# Mutating an antibody against a glycogen debranching enzyme domain

Target sequence: MKNLFDNYTSAFNHLDSTAIADNYVIPCAINDSDGKQVYTSYEYLKEKFTVNMESLKTLGYQSAKYKIIKTMPMGEGATAVDISWRVYTTASNIEFKCLYICHLTDLGWKIFSANVYLD

Starting antibody Fv: VH: EVQLVQSGAEVKKPGESLNISCKASGYTFTDYYIAWVRQLPGKGLEWMGIINPDNGFIRYSPSFQGQVTISADKSISTAYLQWRSLKASDSAVYYCARFNPDIVGLDLWGRGTLVTVSS VL: QSVLTQPPSVSGAPGQRVTISCAGSSSKIFSRYLIYWYQQLPGTAPKLLIYGNNKRPSGVPDRFSGSKSGTSASLAITGLQAEDEADYYCQSIRLSFSFDSVFGTGTKVTVL

Backbone model:
């Protein structure tokens, strides 16, 4: 899990929408500030993250960090991972949490769903 | 001098097309975004959308998606707001404003373009 | 959620303090937004007064101040002057991966 989210965070820190999308399986489900969406193609997912990265540029994006709150194994091929995010911008820091469902694939652990939530 | 110079007032009829312009001077055009803001007669300010002149990325407010076209020509430091077919309800003052990602806000405004659409 | 409500008007005598509220639809959602304030003098373009909830750009007098609580934001004008008679707008910008912005309904400040 740490390798998956280290790679994911590194991709965000480079504003690299392709590298971000590569951490997901297709299809995937994402509930975030763009609403509840199912992405049935890699190209649609990549386009979503391209729009998200442009929004971060507008905010004066600097970096992001994560902290694993809890990991819950779901058999041998799936894991739920609850994560606290902190995003640093020139305007303010953005803090949020996201529950991920990750699946073990032939290419390693990938994100099947991401569910942003507020406390 | 750092400024945004907007094209002059327009008197048009319903069904006519219109292209109004916003020329930037005194700063690096591609380092900032341009937003468009509508003010209906006797009413408040309405966010229409934003463009990144560096890469051409555009985000419209949902209310204005499909109603107007935002564009920019970075070779002449100019942003545009365009209608294919004007309606009487388009009569308003239209402002362009520079969006500065360092403060995440509109720190420089044009003087506005009055558009009057009447038969 | 997409509406920022301001009082239609406020008034004060010269030298007094006036405040203008800017209210969103939910305190939890409102905490995820930055609030900006603009002054629009009669017949002119808006001018930025406050950015990032409570910061003043260079050249804005310190008698203008902004604050934000969990349910609303407020612009305060102390030492009210005749030149402060204008329309004032708040604006929200969402601190998220989805850029979103809306202006408040506007407040006319009258100096008595």
């Amino acid at each position: 899990m740490k390798n998956l989210f280290d790679n994911y965070t590194s991709a965000f820190n480079h504003l690299d929408s392709t590298a971000i999308a590569d951490n997901y399986v297709i299809p995937c489900a994402i509930n975030d500030s763009d609403g509840k969406q199912v992405y049935t193609s890699y190209e649609y997912l990549k386009e979503k993250f391209t729009v998200n990265m442009e929004s971060l540029k507008t905010l004066g994006y600097q970096s992001a960090k994560y902290k694993i709150i809890k990991t819950m194994p779901m058999g041998e091929g799936a894991t739920a991972v609850d994560i606290s995010w902190r995003v640093y911008t020139t305007a303010s820091n953005i803090e949020f949490k996201c529950l991920y469902i990750c699946h073990l694939t032939d290419l390693g652990w990938k994100i099947f769903s991401a569910n942003v939530y507020l406390d | 001098e750092v400024q945004l110079v907007q094209s002059g007032a327009e008197v048009k009829k319903p069904g006519e097309s219109l292209n109004i312009s916003c020329k930037a001077s005194g700063y690096t055009f591609t380092d900032y975004y341009i937003a468009w803001v509508r003010q209906l007669p006797g009413k408040g300010l309405e966010w229409m959308g934003i463009i990144n002149p560096d890469n051409g990325f555009i985000r419209y407010s949902p209310s204005f998606q499909g109603q107007v076209t935002i564009s920019a020509d970075k070779s002449i430091s100019t942003a545009y707001l365009q209608w294919r077919s004007l309606k009487a309800s388009d009569s308003a003052v239209y402002y362009c404003a520079r969006f500065n990602p360092d403060i995440v806000g509109l720190d420089l405004w044009g003087r506005g373009t009055l558009v009057t659409v009447s038969s | 959620q997409s509406v920022l409500t301001q009082p239609p008007s406020v008034s004060g005598a010269p030298g007094q303090r006036v405040t203008i509220s800017c209210a969103g639809s939910s305190s939890k959602i409102f905490s995820r937004y930055l609030i900006y304030w603009y002054q629009q003098l009669p017949g002119t373009a808006p001018k930025l007064l406050i950015y990032g909830n409570n910061k003043r750009p260079s050249g804005v007098p310190d008698r203008f101040s902004g604050s934000k609580s969990g349910t609303s934001a407020s612009l305060a004008i102390t030492g009210l002057q005749a030149e402060d008679e204008a329309d004032y707008y708040c604006q929200s910008i969402r601190l998220s991966f989805s850029f979103d912005s809306v202006f408040g309904t506007g407040t006319k400040v009258t100096v008595l």

The target is a glycogen debranching enzyme N-terminal domain-containing protein from an unclassified Pseudoalteromonas, possibly just one domain of it. The site includes a helix spanning Thr50 to Leu59, helical Phe12, strand residues Val87, Ile94 and Phe96, and loops at Ser33–Asp34 and Thr90–Ser92.

All structures and outcomes here are computational predictions, not experimental measurements. Antibody residues are labelled heavy-chain or light-chain and numbered sequentially along each chain; all others belong to the target. Each mutant is made from, and compared with, the best design so far, called the working design.

## Mutant 1

What happens when heavy-chain p.Val104Ile is combined with light-chain p.Leu34Phe?

Result: The mutant scores far below the working design. Heavy-chain Val104 in CDR-H3 originally rests against Leu59 and Ala91, and light-chain Leu34 in CDR-L1 also meets Ala91. The mutant has no reliable pose. Two larger side chains may crowd Ala91, but neither can be blamed individually.

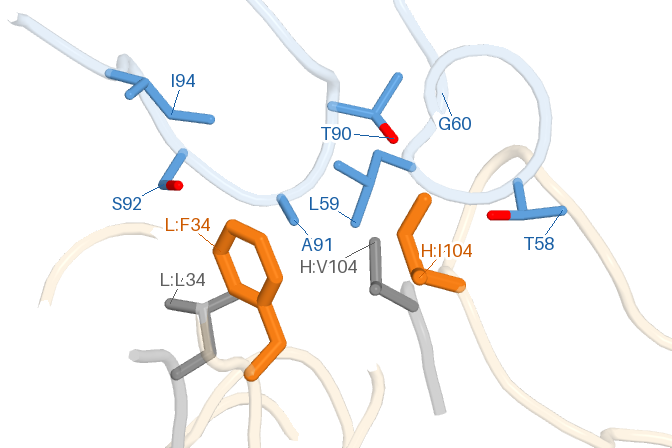
Heavy-chain p.Val104Ile and light-chain p.Leu34Phe near Leu59 and Ala91, with old side chains gray, new ones orange and target residues blue. The close-ups each come from a single predicted structure, whose polar contacts are dashed; only those that persist from model to model count as bonds in the text.

## Mutant 2

How does heavy-chain p.Pro101Glu fare in CDR-H3?

Result: It scores far below the working design. The proline lies against Thr58 while its backbone hydrogen-bonds to Thr90. With glutamate, the antibody cannot be placed confidently. A long, charged side chain probably suits this close contact poorly.

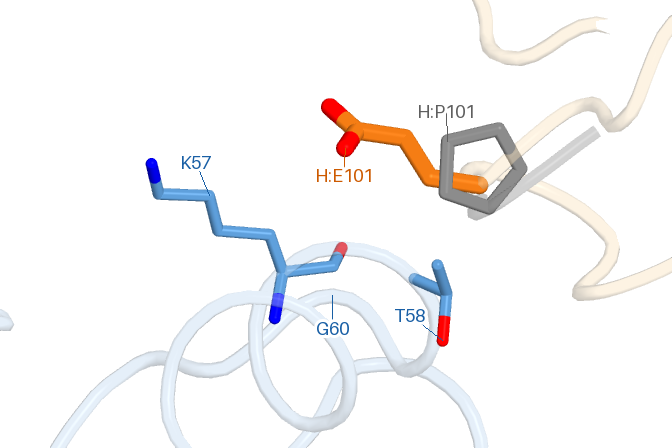
Heavy-chain p.Pro101Glu beside Lys57, Thr58 and Gly60.

## Mutant 3

What does light-chain p.Leu95Ile do in CDR-L3?

Result: The two designs score about level, and leucine stays. Both isomers pack against Ser92 and Ile94, suggesting that this patch accepts a medium-sized hydrophobic group with either branching pattern.

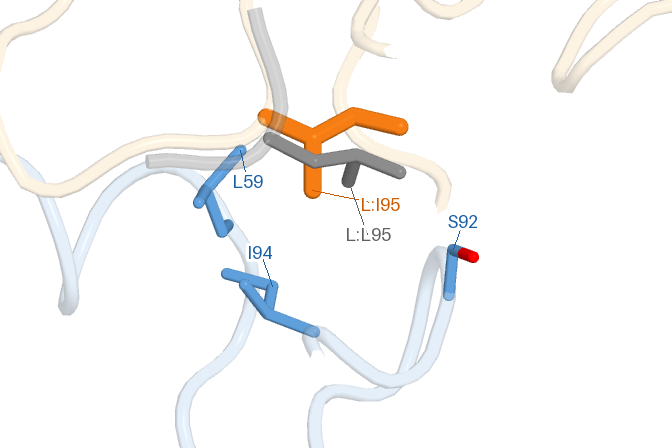
Light-chain p.Leu95Ile near Leu59, Ser92 and Ile94.

## Mutant 4

What follows from heavy-chain p.Asp102Val in CDR-H3?

Result: This mutant scores above the working design and replaces it. The hydrogen bond to Thr90 uses the backbone, so it survives the loss of the carboxylate. Elsewhere, heavy-chain Tyr33 gains contact with Lys57. A small shift in the fit may explain the gain, since valine adds no contact itself.

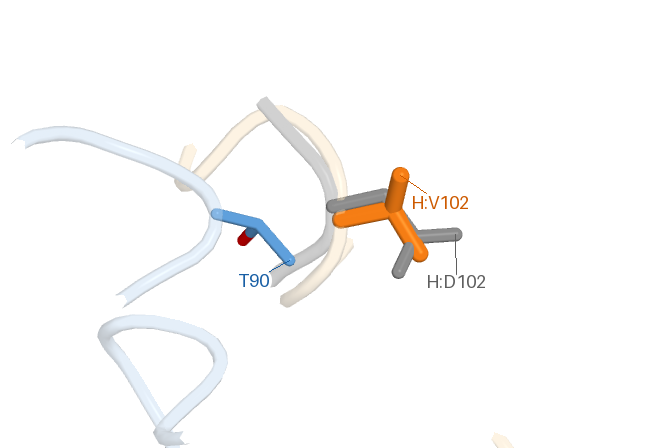
Heavy-chain p.Asp102Val beside Thr90.

## Mutant 5

How does CDR-L3 respond to light-chain p.Ser96His?

Result: The mutant scores far below the working design. The serine only grazes Ser33, Ser55, Leu59 and Ile94, yet histidine leaves no dependable pose. A lightly contacting residue can still be hemmed in, and there may be no room here for a ring.

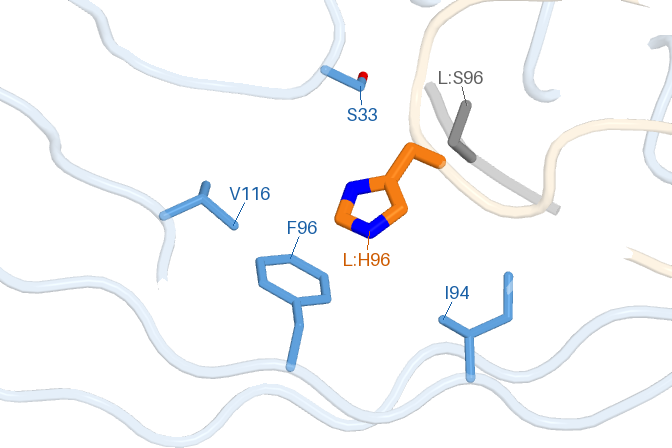
Light-chain p.Ser96His near target Ser33, Ile94, Phe96 and Val116.

## Mutant 6

What is the effect of light-chain p.Phe99Leu in CDR-L3?

Result: The mutant scores far below the working design. Phenylalanine lies against Ser55 and Thr58 on the helix, with a backbone hydrogen bond to Ser55. The leucine complex is too uncertain to interpret, though a smaller, nonplanar group may cover this surface less well.

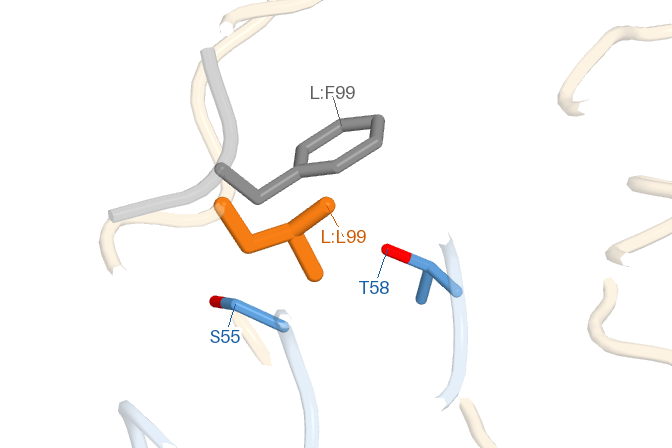
Light-chain p.Phe99Leu beside Ser55 and Thr58.

## Mutant 7

What does heavy-chain p.Pro53Thr do in CDR-H2?

Result: It scores above the working design and is carried forward. Neither residue touches the target consistently, so contacts do not explain the gain. Replacing proline could relax a loop whose heavy-chain Asn52 and Asn55 hydrogen-bond to Glu54, but that is conjecture.

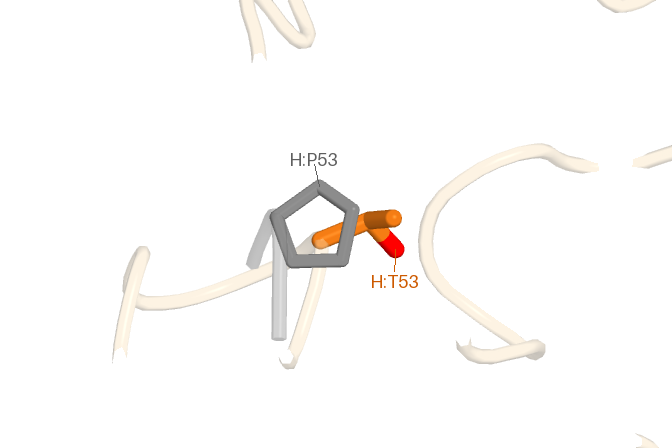
Heavy-chain p.Pro53Thr, with no target residue close enough to draw.

## Mutant 8

How does light-chain p.Phe99His compare?

Result: Histidine scores far below phenylalanine. The original contacts with Ser55 and Thr58 give way to an uncertain pose. Histidine is aromatic but smaller and more polar, so a flat ring alone appears insufficient.

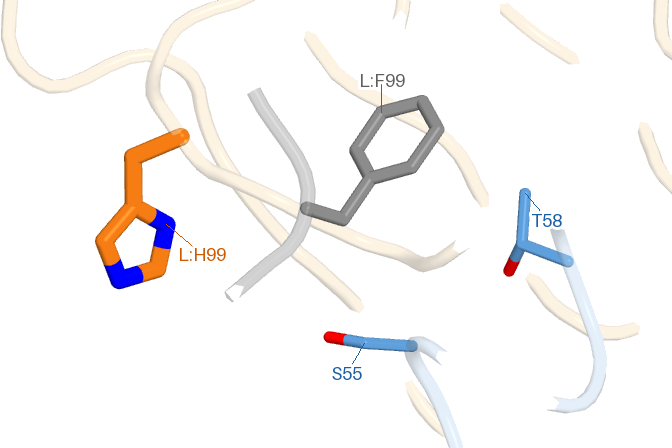
Light-chain p.Phe99His laid onto the earlier design's pose, beside Ser55 and Thr58.

## Mutant 9

What happens with heavy-chain p.Arg59His in CDR-H2?

Result: This mutant scores far below the working design. Arginine lies along Glu54 and hydrogen-bonds to its backbone, whereas histidine yields no trustworthy placement. The shorter, mostly neutral side chain probably lacks the reach and charge that suit this acidic part of the helix.

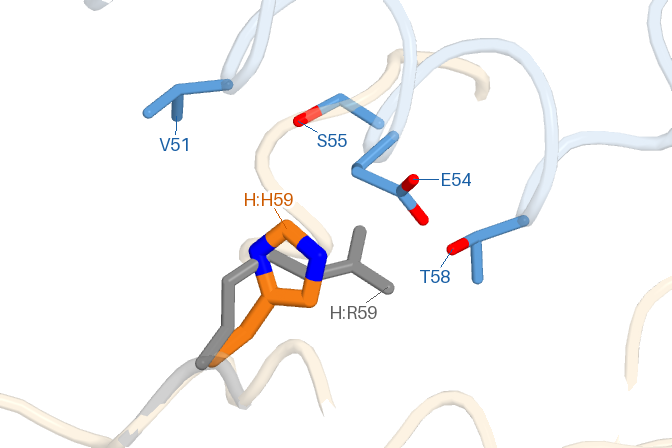
Heavy-chain p.Arg59His laid onto the earlier design's pose, near Val51, Glu54, Ser55 and Thr58.

## Mutant 10

What does heavy-chain p.Val102Asp, which restores the starting residue, do?

Result: The score is essentially unchanged, and valine stays. Both residues make the backbone hydrogen bond to Thr90. Valine's advantage in mutant 4 does not recur with heavy-chain Thr53 present, so it may be context-dependent or less firm than it seemed.

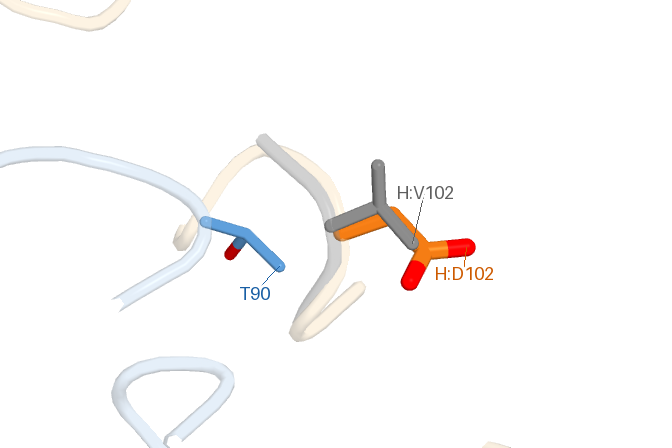
Heavy-chain p.Val102Asp beside Thr90.

## Mutant 11

How does light-chain p.Phe99Tyr fare?

Result: Tyrosine scores far below the working design. It adds only a hydroxyl to the ring that covers Ser55 and Thr58, yet no convincing pose emerges. That group may clash or be buried without a hydrogen-bond partner.

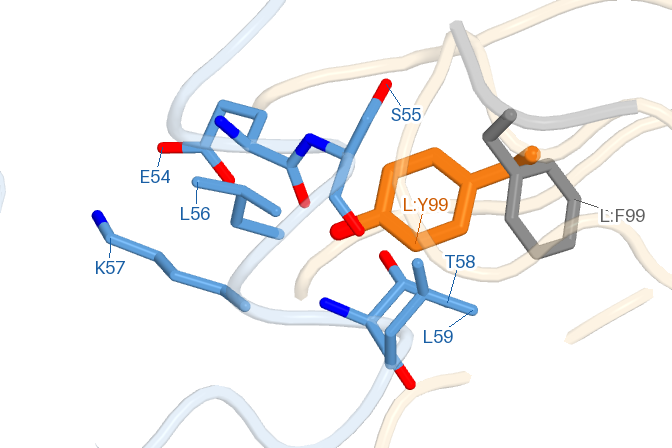
Light-chain p.Phe99Tyr laid onto the earlier design's pose, beside Glu54 through Leu59.

## Mutant 12

What is the effect of light-chain p.Arg94Gln in CDR-L3?

Result: The mutant scores below the working design. The arginine, which hydrogen-bonds to the Ser33 backbone in the starting design, now only brushes Ser33 and Leu59. Glutamine brushes Leu59 alone. Lost reach or positive charge may matter, but such faint contacts explain little.

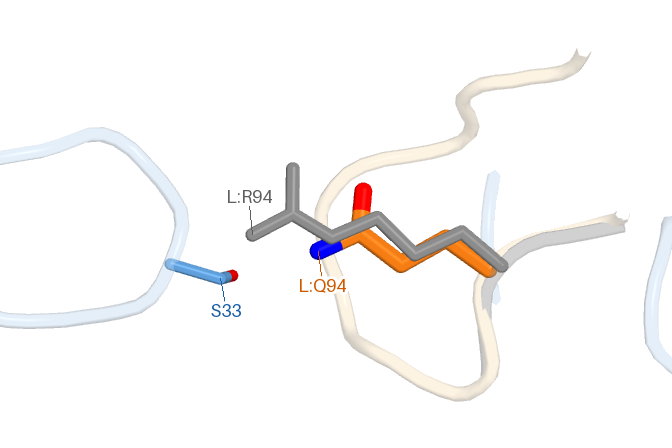
Light-chain p.Arg94Gln near Ser33.

## Mutant 13

What follows from light-chain p.Phe99Asp?

Result: It scores far below the working design. Phenylalanine's contacts with Ser55 and Thr58 are replaced by no clear arrangement. Aspartate offers little nonpolar surface, and burying its charge against the helix would probably be costly.

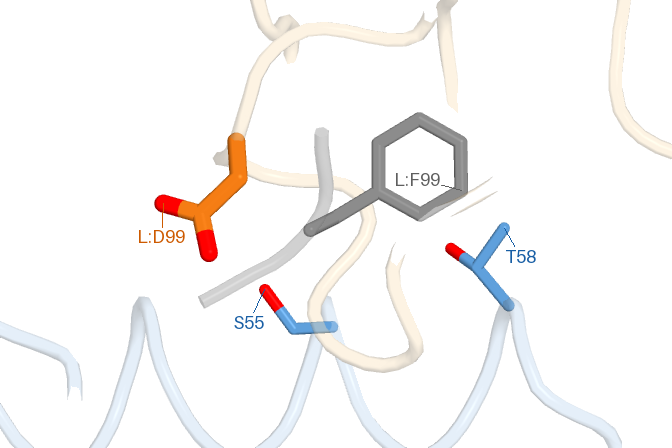
Light-chain p.Phe99Asp laid onto the earlier design's pose, beside Ser55 and Thr58.

## Mutant 14

What do heavy-chain p.Pro101Val and p.Val104Gln do together?

Result: The pair scores far below the working design. Beforehand, heavy-chain Pro101 hydrogen-bonds to Thr90 through its backbone and heavy-chain Val104 packs against Leu59 and Ala91. Afterwards, the pose is unreliable. Polar glutamine may suit that hydrophobic patch poorly, but the two effects cannot be separated.

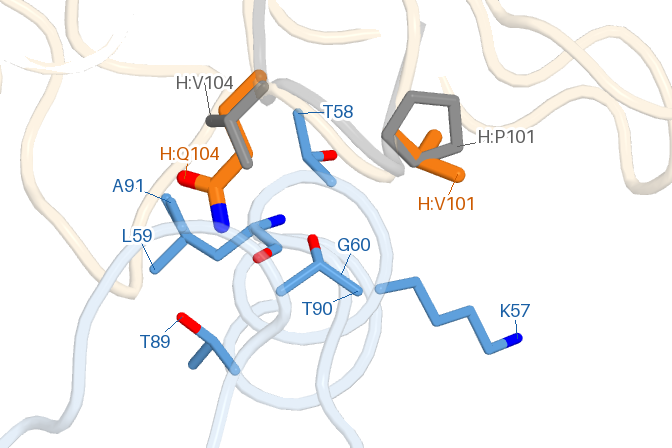
Heavy-chain p.Pro101Val and p.Val104Gln laid onto the earlier design's pose, near Thr58, Leu59, Thr90 and Ala91.

## Mutant 15

How does light-chain p.Phe99Leu fare with heavy-chain Thr53 now present?

Result: It scores below the working design, though less severely than in mutant 6. Leucine keeps the backbone hydrogen bond to Ser55 and the contact with Thr58, but no longer packs on Ser55. Light-chain Phe97 loses contact with Met53, while heavy-chain Arg59 gains one with Val51. This supports the inference that leucine covers the helix incompletely.

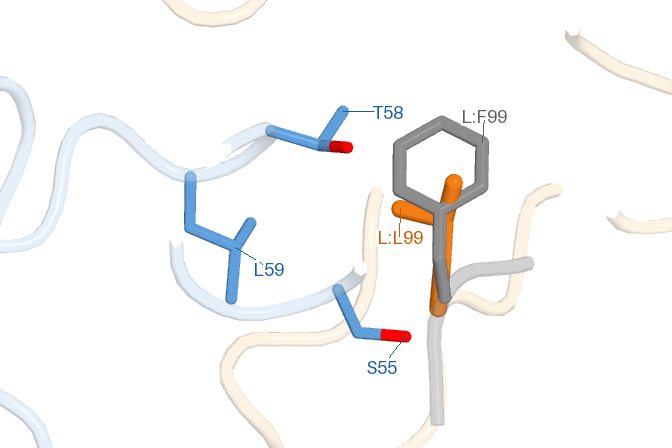
Light-chain p.Phe99Leu beside Ser55, Thr58 and Leu59.

## Mutant 16

What happens when heavy-chain p.Pro101Thr accompanies heavy-chain p.Val102Ala?

Result: The mutant scores above the working design, and both mutations are kept. Threonine retains the backbone hydrogen bond to Thr90 and restores contact with Thr58, which the proline had stopped making. Alanine only skims Thr90, losing valine's backbone hydrogen bond, and heavy-chain Tyr33 leaves Lys57. A compact, uncharged threonine may fit where glutamate does not, but the credit belongs to the pair.

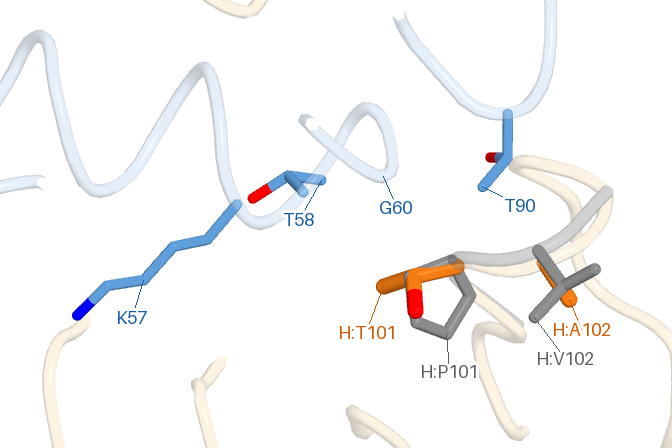
Heavy-chain p.Pro101Thr and p.Val102Ala near Lys57, Thr58, Gly60 and Thr90.

## Mutant 17

What does light-chain p.Ser31Gly do in CDR-L1?

Result: The mutant scores on a par with the working design, so serine stays. Neither residue makes a lasting target contact. Light-chain Phe99 gains contact with Leu59, without evident benefit.

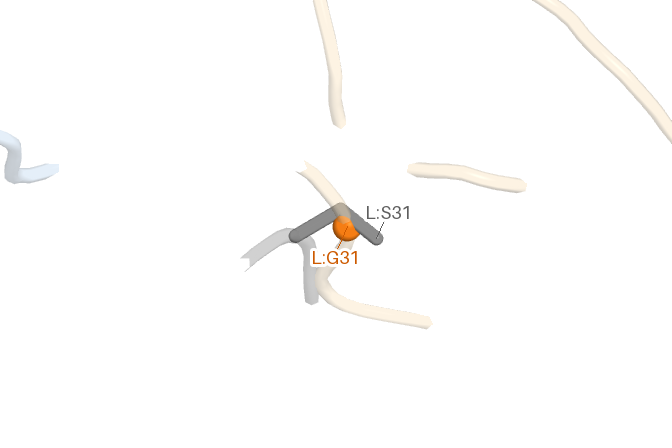
Light-chain p.Ser31Gly, with no target residue close enough to draw.

## The best design

Mutant 16 is the best overall, scoring far above the start with a confidently predicted interface. It carries heavy-chain p.Pro53Thr, p.Pro101Thr and p.Asp102Ala, and the light chain is unchanged.

Final sequence: VH: EVQLVQSGAEVKKPGESLNISCKASGYTFTDYYIAWVRQLPGKGLEWMGIINTDNGFIRYSPSFQGQVTISADKSISTAYLQWRSLKASDSAVYYCARFNTAIVGLDLWGRGTLVTVSS VL: QSVLTQPPSVSGAPGQRVTISCAGSSSKIFSRYLIYWYQQLPGTAPKLLIYGNNKRPSGVPDRFSGSKSGTSASLAITGLQAEDEADYYCQSIRLSFSFDSVFGTGTKVTVL

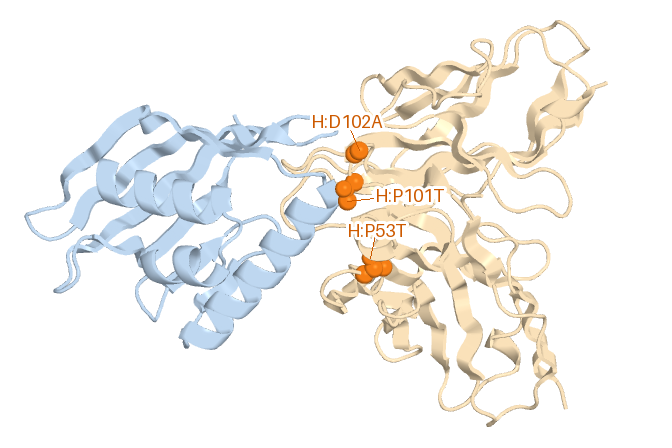
The final complex, with the target pale blue, the antibody pale orange and side chains that differ from the start as orange spheres.

## What this target wants

The predictions favor an interface built around the helix. Light-chain Phe97, never mutated here, sits among Phe12, Asn52, Leu56, Val87 and Phe96, while light-chain Ser98 hydrogen-bonds to Ser33 and Asp34. Light-chain position 99 favors phenylalanine against Ser55 and Thr58, with leucine, histidine, tyrosine and aspartate all scoring below it. The light chain also does best with small Ser96, long Arg94, and leucine or isoleucine at 95.

On the heavy chain, Asn52 and Asn55 supply hydrogen bonds to Glu54, Phe57 covers Val51 and Glu54, and Tyr33 and Phe99 meet Thr58. Position 59 favors arginine, which ends up hydrogen-bonded to Ser55. Thr53 helps without direct contact, and compact Thr101 paired with Ala102 suits the region by Thr58 and Thr90. Val104 is best left against Leu59 and Ala91, although its replacements were tested only in pairs.

The models argue against glutamate at heavy-chain 101, histidine at heavy-chain 59 or light-chain 96, added bulk on both chains around Ala91, and even conservative changes to light-chain Phe99.